Antibody Fv design against a Nocardia MoaD/ThiS family protein

This site on a MoaD/ThiS family protein from Nocardia poses a mixed chemical problem. Its strands expose aliphatic and aromatic side chains, a loop carries a run of acidic residues, and helical segments add arginines and a serine. A binder has to cover nonpolar surface without stripping water from charged groups and leaving them unpaired.

Target sequence: MHTVILPAALRVHADGIPKVQCPGSTLDDVISHLTRQYPGIGSRIISADNTIRRFVNIYVDDEDVRSLNGMSTPLQEGATIIILSAVAGG

Starting Fv: VH: QVQLQQSGAELVKPGASVKLSCTPSGFDLSYLFMQWVKQRPEQGLEWIGRILAISGSIKYDPKFQGKATITADTSSNTAYLQLSSLTSEDTAVYYCASARLGSPPDRAMAYWGQGTTVTVSS VL: DIEMTQSPSSLGVSVGEKVTMSCKSSQNFLESGFPYNPLAWYQQKPGQSPKLLIYWASTRYSGVPDRFTGTGSGTDFTLTISSVKAEDLAVYYCQQGLSYPWTFGAGTKLELK

Predicted starting complex, target first:
Amino acid sequence: MHTVILPAALRVHADGIPKVQCPGSTLDDVISHLTRQYPGIGSRIISADNTIRRFVNIYVDDEDVRSLNGMSTPLQEGATIIILSAVAGG
Amino acid sequence: QVQLQQSGAELVKPGASVKLSCTPSGFDLSYLFMQWVKQRPEQGLEWIGRILAISGSIKYDPKFQGKATITADTSSNTAYLQLSSLTSEDTAVYYCASARLGSPPDRAMAYWGQGTTVTVSS
Amino acid sequence: DIEMTQSPSSLGVSVGEKVTMSCKSSQNFLESGFPYNPLAWYQQKPGQSPKLLIYWASTRYSGVPDRFTGTGSGTDFTLTISSVKAEDLAVYYCQQGLSYPWTFGAGTKLELK
């Protein structure tokens, strides 16, 4: 199980919860699980081609995943995933 | 712009401990890589470690493990550096320095406090 | 730990001169897999906190004058001041952000002849 920390703009789609527990062996697994649990989150994080949206940053254990394997980034047990959005308003 | 306000100068005796503070103004500490840097008189810069309060992750230079303890209190928006078992080698200026999570520059320190002078005298 | 070696340790210059200083890394940044070189340059004037000049080896931080240029890749990095002003007299430090712990070079002191 991993802890996903959500930006304020996404919490409206997760019943206002700032943190969500998700299983998975890769970031892709976690985002898929998150999207099934909270409909509407996925399209705000990833594009239709399964790439991280331009104004979204994702950190796995404090490392930007664009510096790792992107969506294929492997996760150690108990990882912390931080999703940030630079988009104003919302 | 994030501004970092550090606590005042400390004059302490060998063997004592001191706790230094760093408070960002107008910005949530939780979203800063808050780092601590030591500078001995007329010497270079040494990175001590950093905390990212939103994740709870702390990293130390192994040279400072056991000497330094980095904490954060998100309710007061303040980060802390505690130095234990002080010796004359701990006499230095201590800076807090930070970068914003998710924004350039990353892996660097864009915002610096004014520094806190710690003097250890016997 | 990654060792950062700066040269020269001090450098005497006249106002208006071009200045170049070196920072060399014990590890090759190109082997890291990052899409950039996490190498920063700082300026520290006497009695002041360090100020960020350059990040990603070559990107000027906001408000930094054009006369400061960072170049380099891999293991060899250079800070250039195209026309030195009196206000540029300081110690300059490089810092690697490739792996923890972050480490700094020993600095290059820029002083008037």

Residues are numbered sequentially along each chain, not by an antibody convention. None of these binders has been made or tested, so every structure and binding effect is a prediction. Each mutant is built on the best design so far, called the parent, and compared with it.

In simulations of the complex, the heavy-chain Phe33Met mutant binds less favorably than the parent, here the starting Fv. The replacement trades an aromatic ring in CDR-H1 for a flexible thioether. Neither design can be placed reliably on the target, so contacts cannot explain the loss.

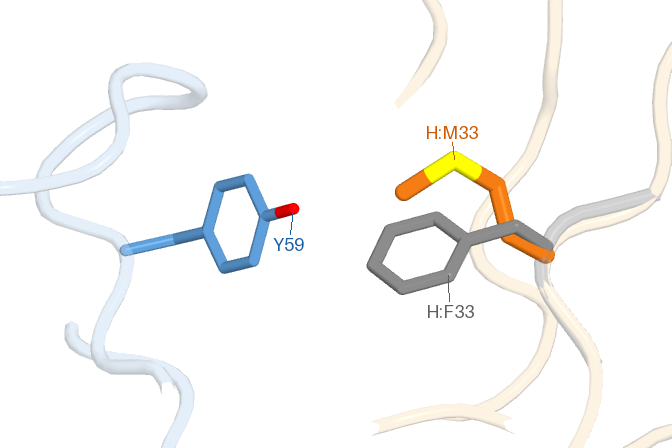
Heavy-chain Phe33Met, with the old binder laid onto the new pose, the old side chain gray, the new one orange and target Tyr59 blue. Throughout, dashed lines are the polar contacts of just the one model drawn; the text counts only contacts that most of the models share.

For heavy-chain Gly102Asn, predicted affinity falls. The binding mode is again uncertain before and after. Glycine permits backbone shapes and close approaches that larger residues resist, and CDR-H3 may need that freedom.

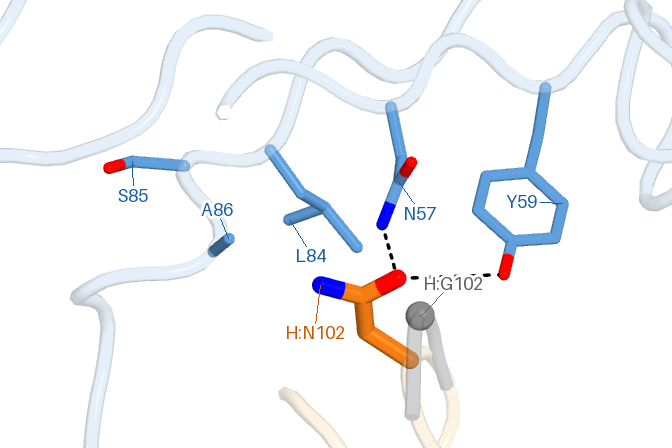
Heavy-chain Gly102Asn with target Asn57, Tyr59, Leu84, Ser85 and Ala86.

Light-chain Ser99Glu is predicted to enhance affinity, and this mutant becomes the parent. The Fv now adopts a well-defined position on the target, yet the new CDR-L3 glutamate makes no lasting contact with it. The benefit may be indirect, perhaps through the arrangement of the binder's loops.

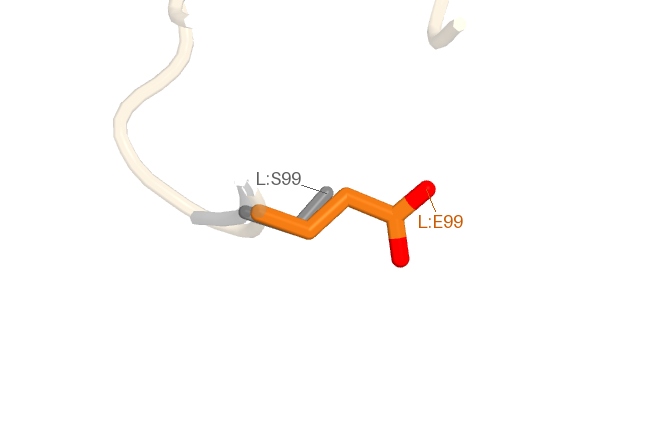
Light-chain Ser99Glu, with no target residue near enough to draw.

Heavy-chain Phe33Asn is classed by prediction as strongly affinity-reducing. In the parent, the phenylalanine rests against target Tyr59, whereas the mutant has no dependable binding mode. A small polar amide probably cannot stand in for that aromatic packing.

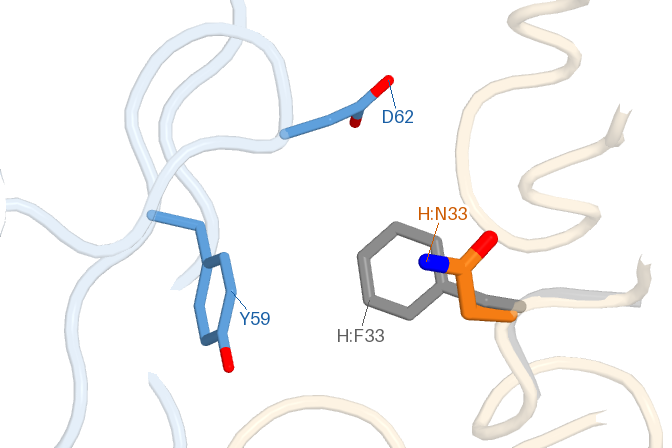
Heavy-chain Phe33Asn laid onto the parent's pose, with target Tyr59 and Asp62.

The modelled heavy-chain Leu52Ile mutant binds far less favorably than the parent. This CDR-H2 leucine lies against target Asp62, and with isoleucine the complex is no longer well defined. As the two are isomers, shape is the likely cause: branching next to the backbone may disturb the fit.

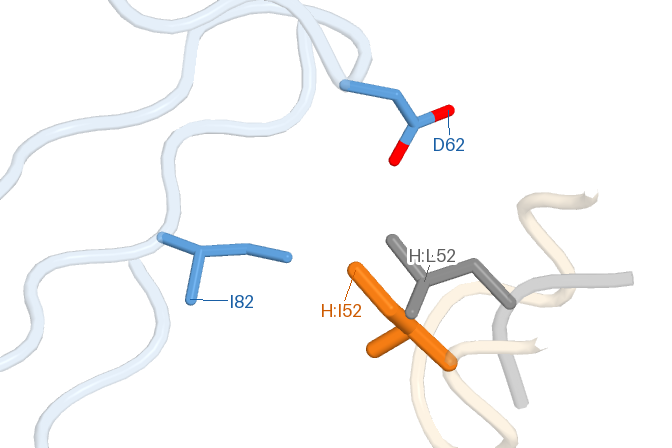
Heavy-chain Leu52Ile with target Asp62 and Ile82.

With light-chain Phe34Lys, computed affinity rises, and the replacement is kept. The CDR-L1 phenylalanine packs against target Ser67, while the lysine only grazes Ser67 and Glu63, and heavy-chain Arg50 loses its packing against target Asp62. A positive charge near the acidic loop plausibly outweighs the lost packing.

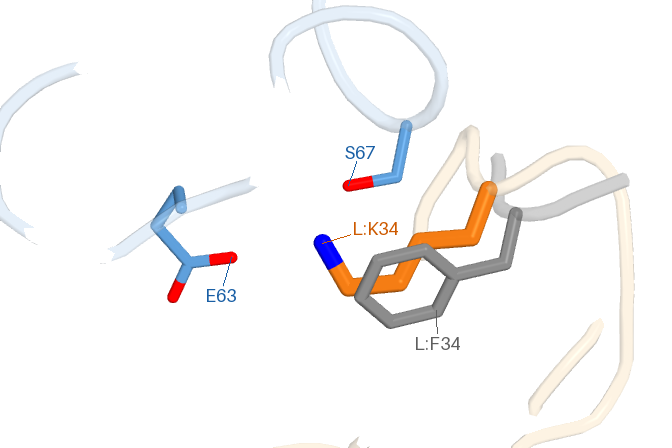
Light-chain Phe34Lys with target Glu63 and Ser67.

Heavy-chain Ser55Thr is predicted to leave affinity about the same, so the parent stands. The CDR-H2 serine hydrogen-bonds to target Asp62, whereas threonine, with its extra methyl group, leans on target Thr80 and Ile82. The packing gained appears to offset the bond lost.

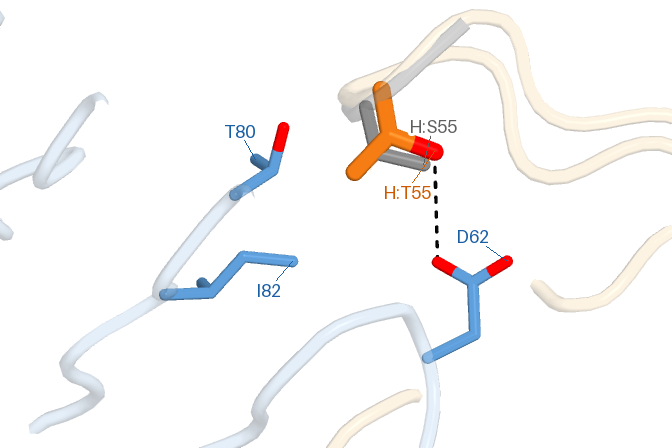
Heavy-chain Ser55Thr with target Asp62, Thr80 and Ile82.

The prediction for heavy-chain Gly102Ala/light-chain Pro35Ala classes it as affinity-reducing. Heavy-chain Ala102 retains the backbone hydrogen bond to target Tyr59 and adds packing against Asn57 and Tyr59. In CDR-L1, Ala35 gives up the proline's contact with target Ser67. Both replacements alter backbone preferences, and the loss cannot be assigned to either alone.

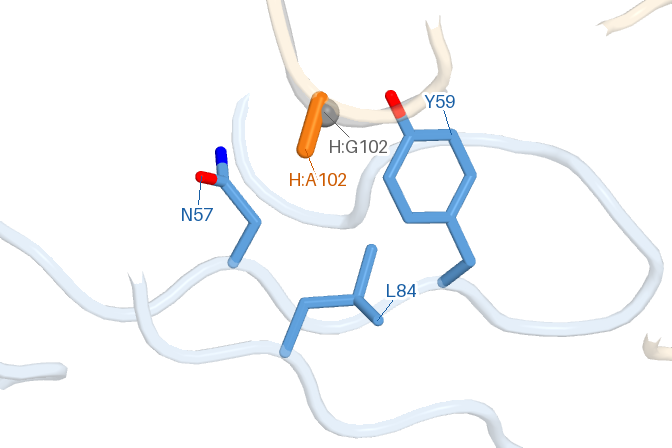
Heavy-chain Gly102Ala with target Asn57, Tyr59 and Leu84.

In simulation, heavy-chain Phe33Glu binds far less favorably than the parent. Packing against target Tyr59 gives way to an uncertain placement of the whole Fv. A carboxylate near target Asp62 may be repelled, but methionine and asparagine also lose ground here, which points to the missing ring as the common cause.

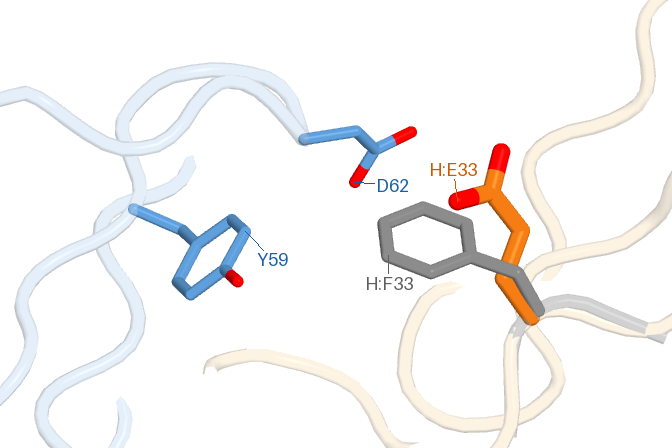
Heavy-chain Phe33Glu laid onto the parent's pose, with target Tyr59 and Asp62.

For heavy-chain Ile54Leu/light-chain Tyr36Arg, expected affinity stays roughly level, and neither replacement is kept. The CDR-H2 isoleucine meets target Ile5 and Ile82, while leucine reaches only Ile82. The CDR-L1 arginine loses the tyrosine's faint touch on target Ser67, and heavy-chain Arg50 regains its packing against target Asp62. These small changes may cancel.

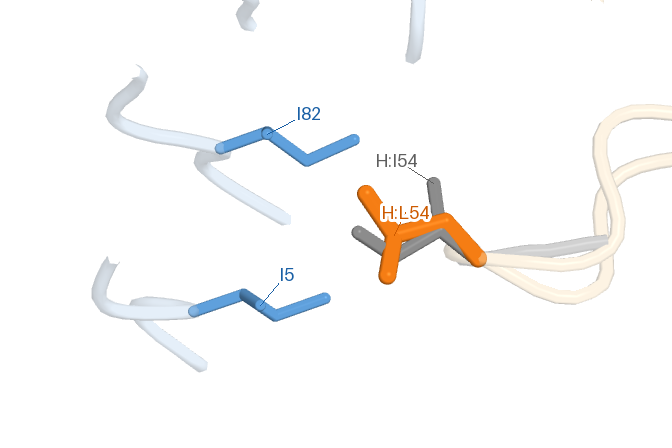
Heavy-chain Ile54Leu with target Ile5 and Ile82.

Heavy-chain Leu101Arg is predicted to reduce affinity sharply. This CDR-H3 leucine covers a nonpolar patch formed by target Tyr59, Ile82 and Leu84, and the mutant finds no reliable position on the target. Burying a charged guanidinium group on that patch would probably be costly.

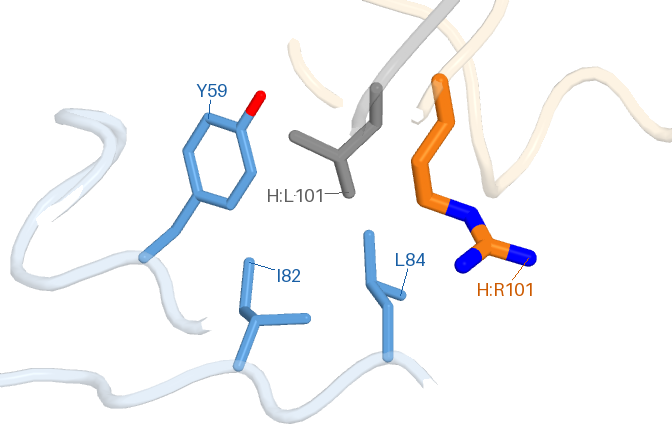
Heavy-chain Leu101Arg laid onto the parent's pose, with target Tyr59, Ile82 and Leu84.

Heavy-chain Pro105Ala is computed to be affinity-enhancing and is carried forward. Neither residue at this CDR-H3 position holds a contact with the target. Next door, heavy-chain Asp106 comes close to target Asp64, a like-charge approach that should be unfavorable. The contacts therefore do not explain the gain, although removing proline's constraint may let the loop settle better.

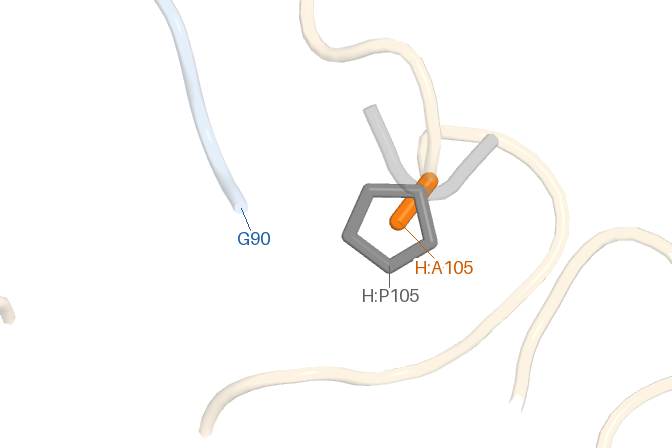
Heavy-chain Pro105Ala with target Gly90.

In the modelled complex, heavy-chain Pro104Tyr binds about as favorably as the parent and is not adopted. Neither proline nor tyrosine engages the target consistently, which may be why this CDR-H3 position accepts a much larger side chain.

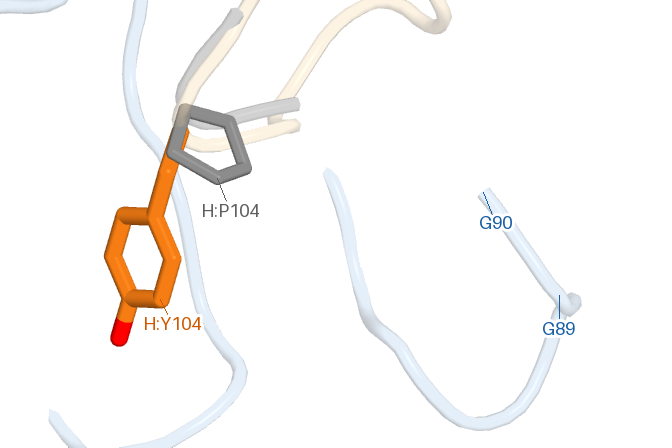
Heavy-chain Pro104Tyr with target Gly89 and Gly90.

For light-chain Tyr36Leu, predicted affinity holds about level, and the parent is retained. The tyrosine sits against target Ser67 in this parent. Leucine does not maintain that contact, and light-chain Pro35 also leaves Ser67, suggesting that packing there contributes little.

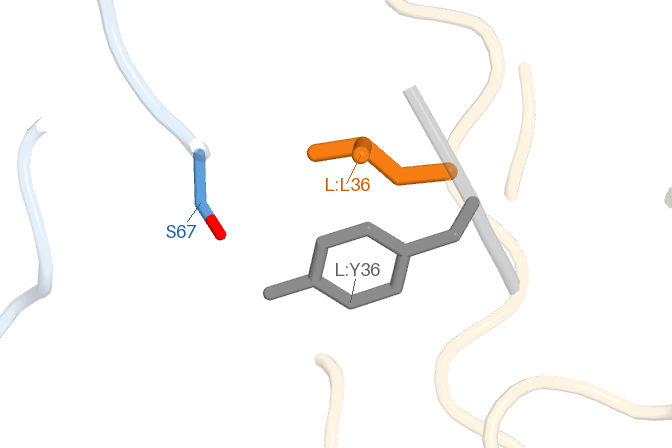
Light-chain Tyr36Leu with target Ser67.

Heavy-chain Ser57His/light-chain Tyr61His is predicted to enhance affinity, and both replacements are kept. In CDR-H2, His57 hydrogen-bonds to target Asp62 as the serine does, and also packs against it. Light-chain position 61, in CDR-L2, has no persistent target contact before or after, and light-chain Pro35 loses its contact with target Ser67. Fuller engagement of Asp62 is a plausible explanation, but neither replacement is examined alone.

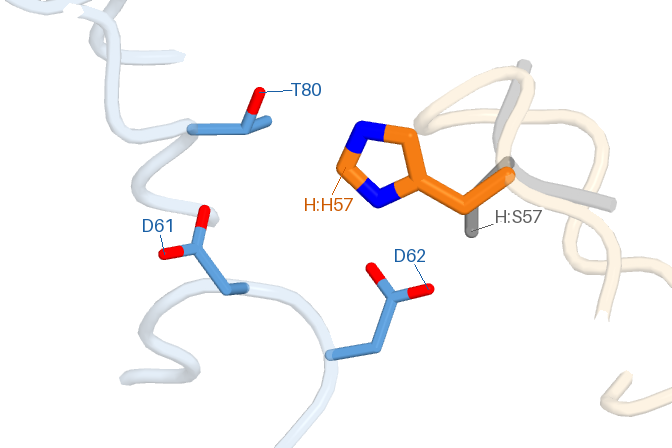
Heavy-chain Ser57His with target Asp61, Asp62 and Thr80.

That mutant is the best design overall, combining heavy-chain Ser57His/Pro105Ala with light-chain Phe34Lys/Tyr61His/Ser99Glu. It is predicted to bind far better than the starting Fv, and its interface is modelled with confidence.

Final Fv: VH: QVQLQQSGAELVKPGASVKLSCTPSGFDLSYLFMQWVKQRPEQGLEWIGRILAISGHIKYDPKFQGKATITADTSSNTAYLQLSSLTSEDTAVYYCASARLGSPADRAMAYWGQGTTVTVSS VL: DIEMTQSPSSLGVSVGEKVTMSCKSSQNFLESGKPYNPLAWYQQKPGQSPKLLIYWASTRHSGVPDRFTGTGSGTDFTLTISSVKAEDLAVYYCQQGLEYPWTFGAGTKLELK

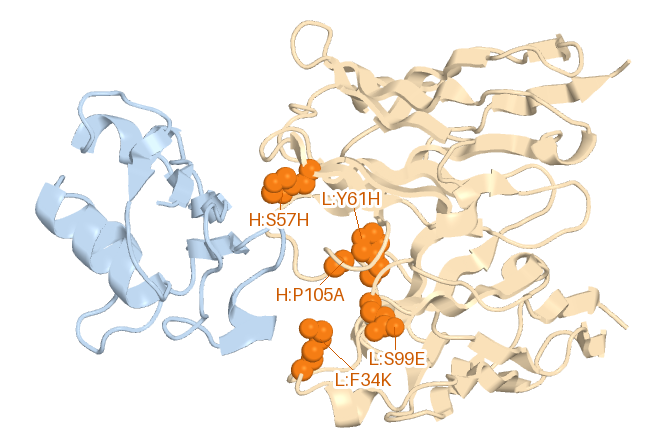
The final complex, with the target pale blue, the binder pale orange and side chains that differ from the start as orange spheres.

The predictions favor a nonpolar heavy-chain surface over the target's strands: Phe33 on target Tyr59, Leu101 on target Tyr59, Ile82 and Leu84, Ile54 on target Ile5 and Ile82, and Tyr31 on target Leu84. Heavy-chain Gly102, through its backbone, and Asp106 add hydrogen bonds to target Tyr59.

At the acidic loop, they favor hydrogen-bonding and positive partners. Target Asp62 takes a salt bridge from heavy-chain Arg50, hydrogen bonds from heavy-chain Ser55 and His57, and packing from heavy-chain Leu52. In the final model, light-chain Lys34 forms a salt bridge with target Glu63. Light-chain Glu99 and heavy-chain Ala105 are worth keeping despite their lack of steady contacts, while heavy-chain positions 55 and 104 and light-chain position 36 appear to allow some variation.

The predictions argue against removing the ring from heavy-chain Phe33, putting arginine in place of heavy-chain Leu101, or moving the branch point of heavy-chain Leu52. On weaker evidence, they also favor leaving heavy-chain Gly102 without a side chain.